Interviewer: The target is a DUF6933 domain-containing protein from Opitutae, possibly a single domain of it. What part of its surface does the nanobody cover?

Designer: Mainly a helical face that mixes hydrophobic and charged side chains, with strand and loop residues at its edges. Binding has not been measured, so every structure and effect we discuss is a computed prediction.

Interviewer: The target sequence is: MLTLRPTKTLARRLGIELPVTPPLVTNRVADWCAHEFRAQRFKYLIFFNTATLYPFVTSARGVTDEHSLIAQFENAARLNLEGTLAASHYRRWIAPELGAVQWAAIPDRSIIGSMNDLVSMAKVYLERPGDSAITASRLIAEAPMGLLGMNSPDRAFLTLRGPVPGGA

The starting nanobody is: QVQLVESGGGLVQPGGRLRLSCAASGFDFSKSALQWYRQSPGTERELVAAIFGRGHRTDYGDSVKGRFTISRDNAKTTVYLEMNSLKPEDTATYYCSAANMDDNYWGRGTQVTVSS

Predicted starting complex, target first:
Amino acid sequence: MLTLRPTKTLARRLGIELPVTPPLVTNRVADWCAHEFRAQRFKYLIFFNTATLYPFVTSARGVTDEHSLIAQFENAARLNLEGTLAASHYRRWIAPELGAVQWAAIPDRSIIGSMNDLVSMAKVYLERPGDSAITASRLIAEAPMGLLGMNSPDRAFLTLRGPVPGGA
Amino acid sequence: QVQLVESGGGLVQPGGRLRLSCAASGFDFSKSALQWYRQSPGTERELVAAIFGRGHRTDYGDSVKGRFTISRDNAKTTVYLEMNSLKPEDTATYYCSAANMDDNYWGRGTQVTVSS
């Protein structure tokens, strides 16, 4: 099951109700926060892995409800992870979970603080001519983060594991 | 009440140096990314340099790498741009900018002219 954690502002804009009770999360590779921001004259989304801060920056164009948010997550995850050392994470632990989504709040203030750092970097990189949202995502993923003990999101995500297939 | 005020621009000869300063107030400076942008007439604004809120990461436009240095002083809420080996193509209006999750802020700009 995919867990998506939009900010309250994003959830309100998209008509998504966030449950009061924290969800049971069995797959940390499929647990992602989401926020909408502006850079230049365009709207973007950032999805980032709750455990590792690994980011997918992508266009917010056409994202108007929960179904289009999920579709944009699917597209961003596939495009950002293909061709990287974490390509197998998408196939193993994200793609199988896309058929069922649970909504949740962002769990604490330290993640909100880290989101501010990720969005600040995204705004700067997206202003550069020739930089794509995928390029911006990969540059951000290399940055040391205090919440990770100065490890980077890309290194942390590469070591993150989901459930073992087949139960045993 | 957000203010970003650039200073230190002017006329300089090729090969010269300038130091730009940007005094900031009215927002949480220490948690904001700070940038310098420049724009010449008839062109799009381009990123010159960025320094992120924790101060441990900087980035530069390709045309200025090795010649320009961005720095910040959180106690003085000021960001700097040291410009060395200036060229005529560095002639532009230079803008200070700040970014955080919710907002973008821009200064009014300071003119740098590199000419004999």

Numbering runs sequentially along each chain, with no antibody scheme. How does the starting design sit?

Designer: CDR2 lies over the target's M121, V124 and Y125, while CDR3 follows the helix from M115 to K123. CDR1 reaches the target's N116 and V124, and framework residues meet V124, E127 and R128.

Interviewer: With that design as the current lead, what happens with D59M in CDR2 and D103W in CDR3?

Designer: Predicted affinity decreases. The binder's D59 rests against the target's Y125 and forms a salt bridge with R128. Methionine touches both but cannot pair charges, and framework L47 also loses R128. Position 103 only grazes the target's K123, before and after. The missing salt bridge is a plausible cause, though the two replacements are not separated.

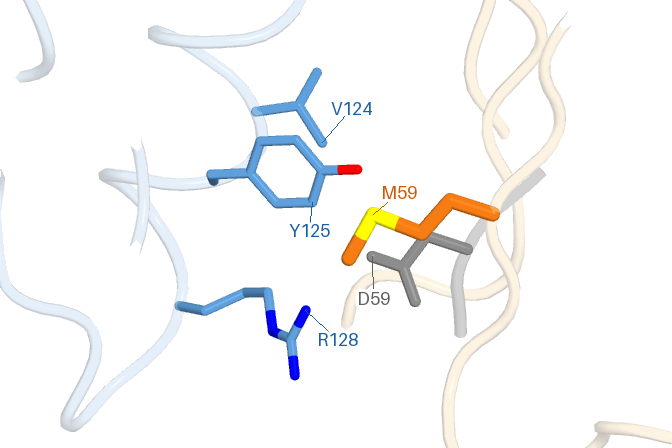
D59M beside the target's V124, Y125 and R128, with the old side chain gray, the new one orange and target residues blue. Only one of the repeated predictions is pictured each time, with dashes for its possible hydrogen bonds; a bond that most other predictions lack is treated as absent in the text.

Interviewer: What about A50R in CDR2 with D102Y in CDR3?

Designer: Predicted affinity is much lower, and the mutant has no reliable placement. In the current lead, A50 sits against the target's V124 and D102 just brushes K123. A long, charged arginine may fit poorly where a methyl group meets a valine, but the tyrosine could also contribute.

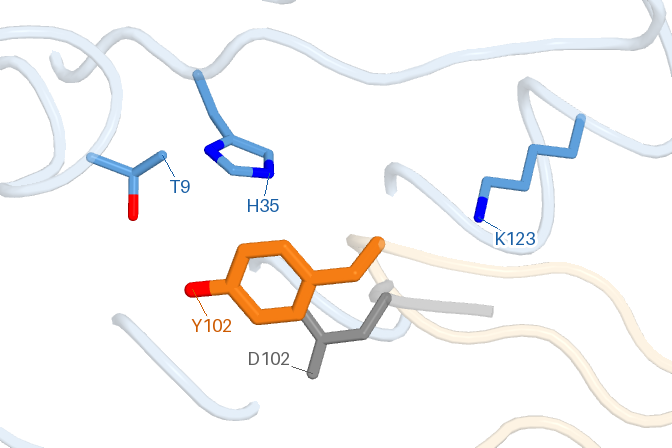
D102Y with the target's T9, H35 and K123.

Interviewer: And A99V alone, in CDR3?

Designer: That brings a large increase in predicted affinity. Alanine offers a backbone hydrogen bond to the target's S120, whereas valine nestles against both S120 and K123. Its extra methyl groups probably fill space along the helix, where lysine's hydrocarbon stem can suit a nonpolar neighbor. This mutant becomes the current lead.

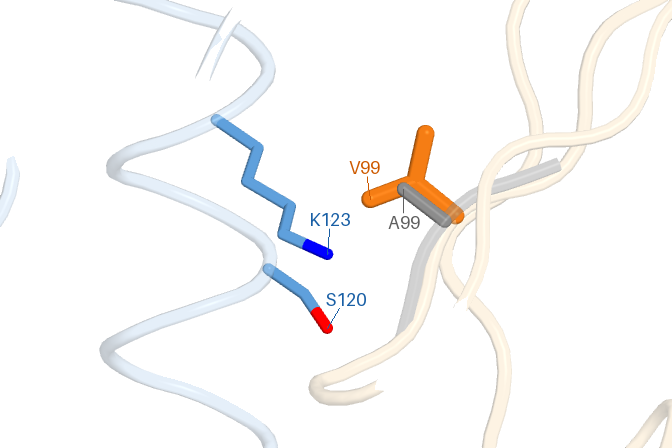
A99V with the target's S120 and K123.

Interviewer: How does F52Y in CDR2 compare with it?

Designer: Predicted affinity is lower. The binder's F52 covers a hydrophobic patch made of the target's M121, V124 and Y125. With tyrosine, the nanobody adopts a different pose, and residue 52 meets the target's T84 and L85 instead. The original patch may have neither room nor a partner for the added hydroxyl. F52 stays.

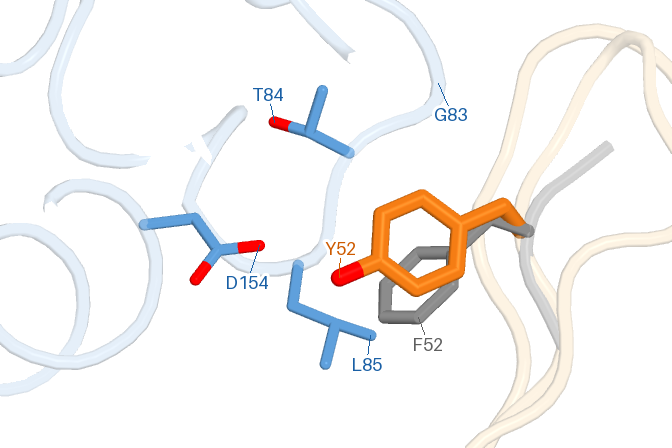
F52Y with the target's G83, T84, L85 and D154, the earlier binder superposed on the mutant's pose.

Interviewer: What does N100R do in CDR3?

Designer: It sharply decreases predicted affinity and leaves the binding geometry uncertain. The binder's N100 hydrogen bonds to the target's K123 through its backbone, which arginine could in principle do too, so that contact does not explain the result. Perhaps the compact asparagine helps the loop hold its shape.

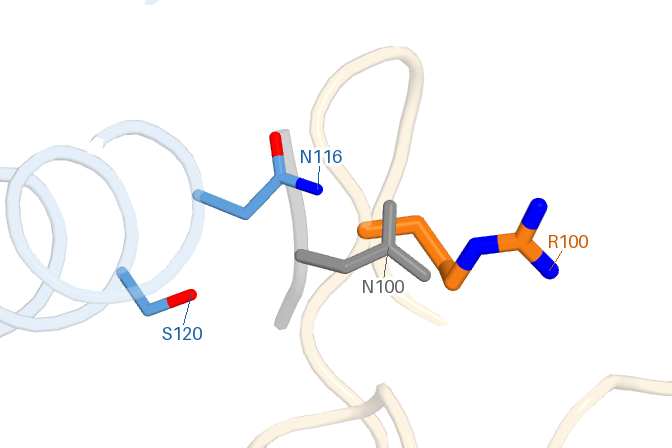
N100R with the target's N116 and S120.

Interviewer: Suppose CDR2 takes both R54I and D59N.

Designer: Predicted affinity falls a long way. In the current lead, R54 lies against the target's G113 and D117, hydrogen bonding to the backbone of the first and forming a salt bridge with the second. Isoleucine keeps only a nonpolar contact with D117. At 59, aspartate's hydrogen bond and close contact with the target's Y125 give way to a faint touch on Y125 and R128.

The binder's R57 also loses its hydrogen bonds to Y125 and the L139 backbone, and L47 leaves R128. A new backbone bond from the binder's D103 to K123 apparently cannot make up for this, and either replacement could be responsible.

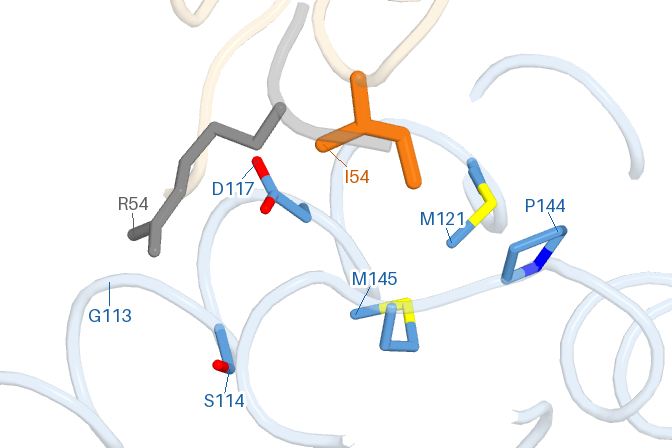
R54I with the target's G113, S114, D117, M121, P144 and M145.

Interviewer: How about F52M in CDR2 together with V99P in CDR3?

Designer: This mutant is far lower in predicted affinity, with no dependable pose. Methionine swaps the flat ring over the target's M121, V124 and Y125 for a flexible chain. Proline replaces the valine beside S120 and K123, restricting the backbone and removing its amide hydrogen. Either could disturb the fit.

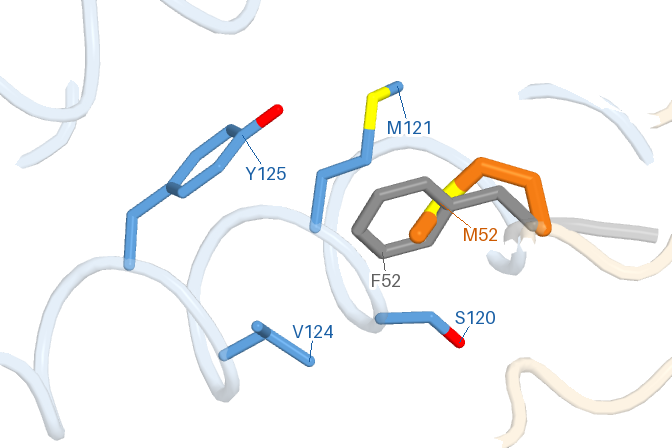
F52M with the target's S120, M121, V124 and Y125, the mutant superposed on the earlier design's pose.

Interviewer: What comes of G55V in CDR2 and D102E in CDR3?

Designer: Predicted affinity increases. Glycine hardly reaches the target's P144 and M150, while valine settles against D117, M121 and M145. Position 102 still only skims K123, and the binder's L47 loses contact with V124. A nonpolar group next to two methionines seems the likelier source of the gain, though it is not tested alone. Both replacements enter the current lead.

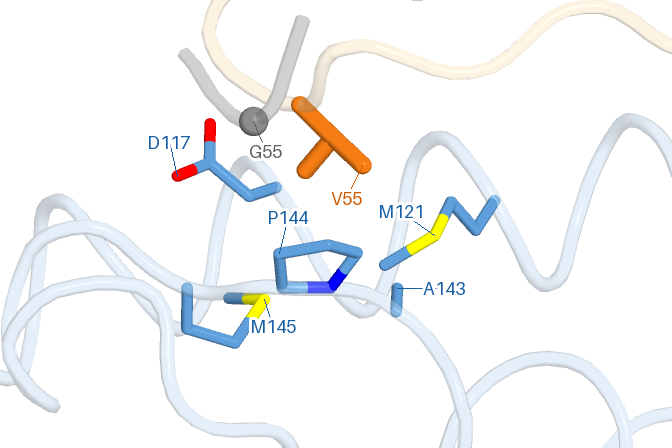
G55V with the target's D117, M121, A143, P144 and M145.

Interviewer: And F52L with D59G, both in CDR2?

Designer: There is a steep decrease in predicted affinity, and no trustworthy complex emerges. Leucine offers a smaller, nonaromatic surface to the target's M121, V124 and Y125. Glycine removes a side chain that, in the current lead, hydrogen bonds to Y125 and pairs with R128. Both changes bear on Y125, and their shares of the loss are unknown.

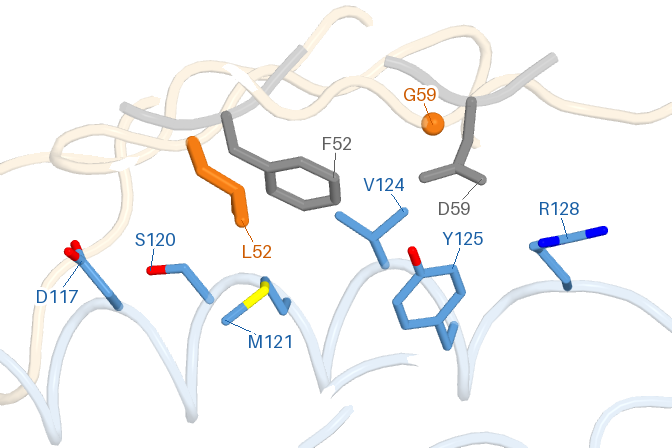
F52L and D59G with the target's D117, S120, M121, V124, Y125 and R128.

Interviewer: What if R54W in CDR2 accompanies E102Y in CDR3?

Designer: Predicted affinity ends up much lower. Tryptophan lies against the target's D117 and S120, but lacks arginine's salt bridge and its bond to the G113 backbone. Nearby, the binder's F52 loses Y125, V55 loses M121, and R57 loses its bond to L139.

CDR3 actually gains contacts. Y102 reaches the target's H35, and the binder's M101, D103 and N104 add hydrogen bonds involving H35, K123 and R38, respectively. That pattern points toward R54W as the costly replacement, without proving it.

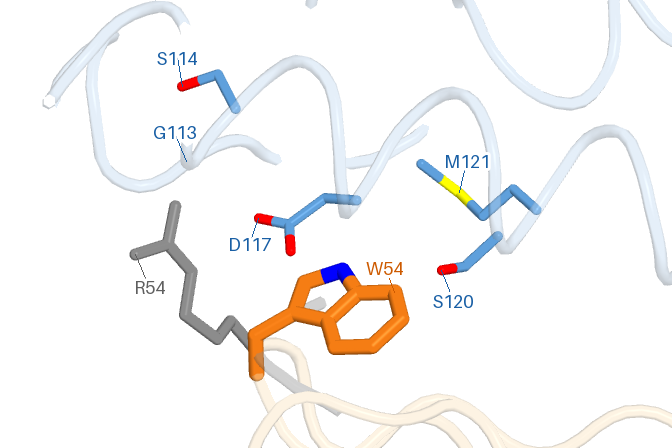
R54W with the target's G113, S114, D117, S120 and M121.

Interviewer: How does the pair V55F in CDR2 and M101Q in CDR3 fare?

Designer: Predicted affinity drops steeply, and the nanobody's position is unresolved. In the current lead, M101 fits among the target's H35, M115, N116 and V119, with backbone bonds to N116 and K123. Glutamine is similar in length but polar, which may suit that partly hydrophobic site poorly. Phenylalanine might also be too bulky for valine's place by D117, M121 and M145.

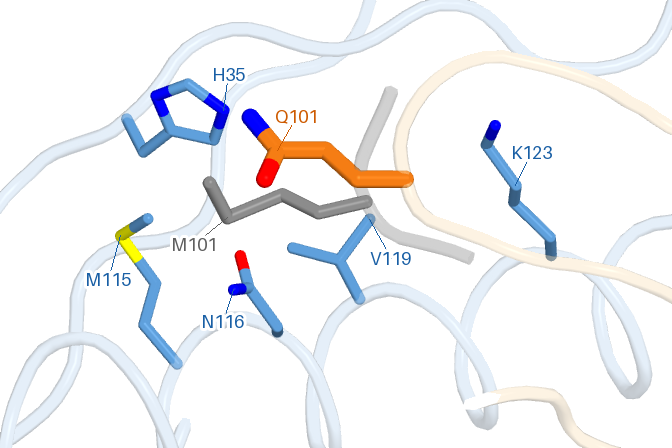
M101Q with the target's H35, M115, N116, V119 and K123.

Interviewer: What about N100Q and D103K, both in CDR3?

Designer: They give a much lower predicted affinity. N100's backbone bond and D103's light touch on the target's K123 disappear, and neither new residue holds a consistent contact. The binder's E102 gains hydrogen bonds to H35 and K123, but K31 loses its bond to N116, R54 its bond to G113, and framework R45 its salt bridge with E127. A longer side chain at 100 may reshape the loop, or lysine at 103 may repel K123.

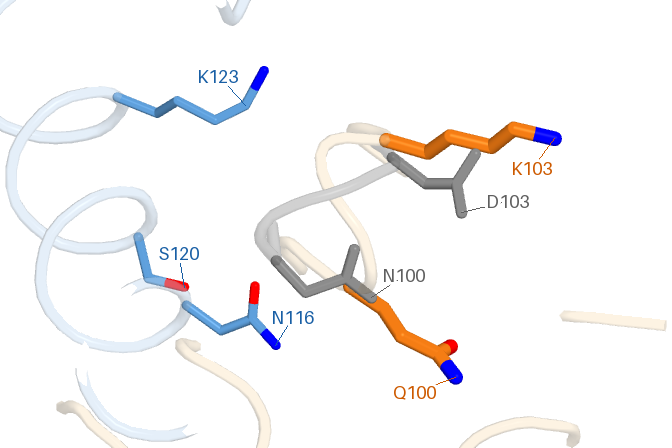
N100Q and D103K with the target's N116, S120 and K123.

Interviewer: And D59E in CDR2 combined with E102W in CDR3?

Designer: Predicted affinity is higher. Glutamate preserves aspartate's contact and hydrogen bond with the target's Y125, along with the R128 salt bridge. Position 102 goes from grazing K123 to resting a tryptophan against the target's H35. The binder's M101 trades its backbone bond to K123 for one to H35, D103 gains a backbone bond to K123, and A50 gains contact with V124.

The new ring contact may help, but tyrosine reaches H35 too in the R54W mutant, so that contact is evidently no guarantee. Glutamate's longer reach could also matter. Both replacements are carried into the current lead.

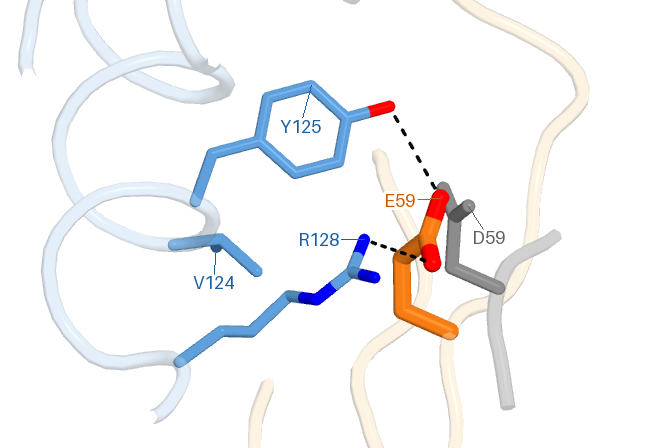
D59E with the target's V124, Y125 and R128.

Interviewer: What is the effect of N100Y alone in CDR3?

Designer: Predicted affinity decreases greatly. The backbone bond to the target's K123 goes, and tyrosine makes only glancing contact with N116. The binder's M101 loses its hold on H35, and Q35 in CDR1 leaves V124. There are gains, from the binder's Y37 to E127, F52 to S120 and E59 to V124, but they seem not to compensate. With arginine, glutamine and tyrosine all appearing in mutants of lower predicted affinity, I infer that the loop tolerates extra size poorly here.

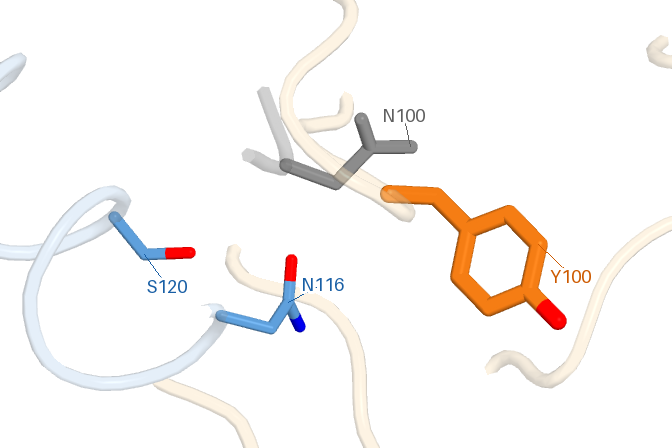
N100Y with the target's N116 and S120.

Interviewer: What about K31L in CDR1 with F52T in CDR2?

Designer: Predicted affinity is far below the current lead's. Leucine retains lysine's backbone bond to the target's N116. Threonine, however, scarcely reaches M121 and gives up V124 and Y125, although the binder's V55 gains contact with M145. Uncovering the hydrophobic patch is the likelier cause, even if K31L cannot be excluded.

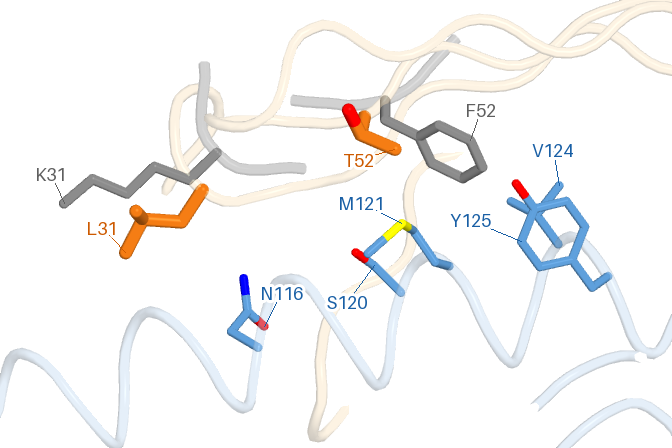
F52T and K31L with the target's N116, S120, M121, V124 and Y125.

Interviewer: Which design comes out best overall?

Designer: The one carrying G55V, D59E, A99V and D102W relative to the start. Its predicted affinity is much higher, and its interface is modelled with confidence.

Its sequence is: QVQLVESGGGLVQPGGRLRLSCAASGFDFSKSALQWYRQSPGTERELVAAIFGRVHRTEYGDSVKGRFTISRDNAKTTVYLEMNSLKPEDTATYYCSAVNMWDNYWGRGTQVTVSS

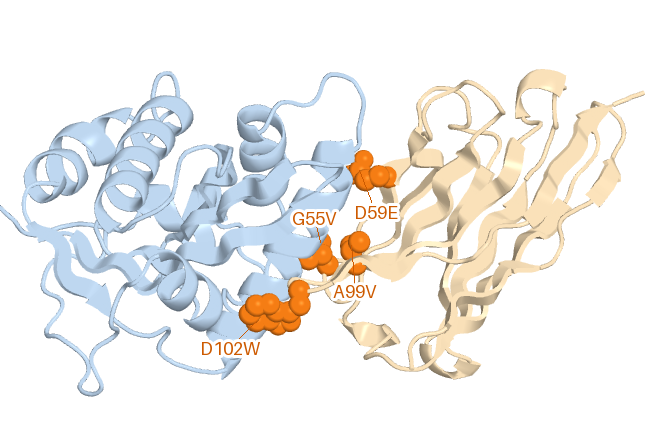
The whole final complex, with the target pale blue, the binder pale orange and side chains that differ from the start as orange spheres.

Interviewer: So what does this target want from a binder?

Designer: The predictions favor a hydrophobic center with matched charges around it. The binder's F52 covers the target's M121, V124 and Y125, with a small A50 beside V124 and valine at 55 near M121. Around these, the binder's R54 pairs with D117, R45 with E127, and an acidic residue at 59 with R128, while R57 hydrogen bonds to Y125 and the L139 backbone.

In CDR3, they favor valine at 99 against the target's S120 and K123, the only gain traced to a single replacement. Alongside it go asparagine at 100, methionine at 101 by M115 and V119, and tryptophan at 102 against H35.

The clearest things to avoid are tyrosine at 52 and large side chains at 100. With less certainty, since the evidence comes from paired replacements, the predictions also disfavor losing the ring at 52 or the charge at 54 or 59, adding bulk at 50, 55 or 103, and placing proline at 99 or a polar side chain at 101.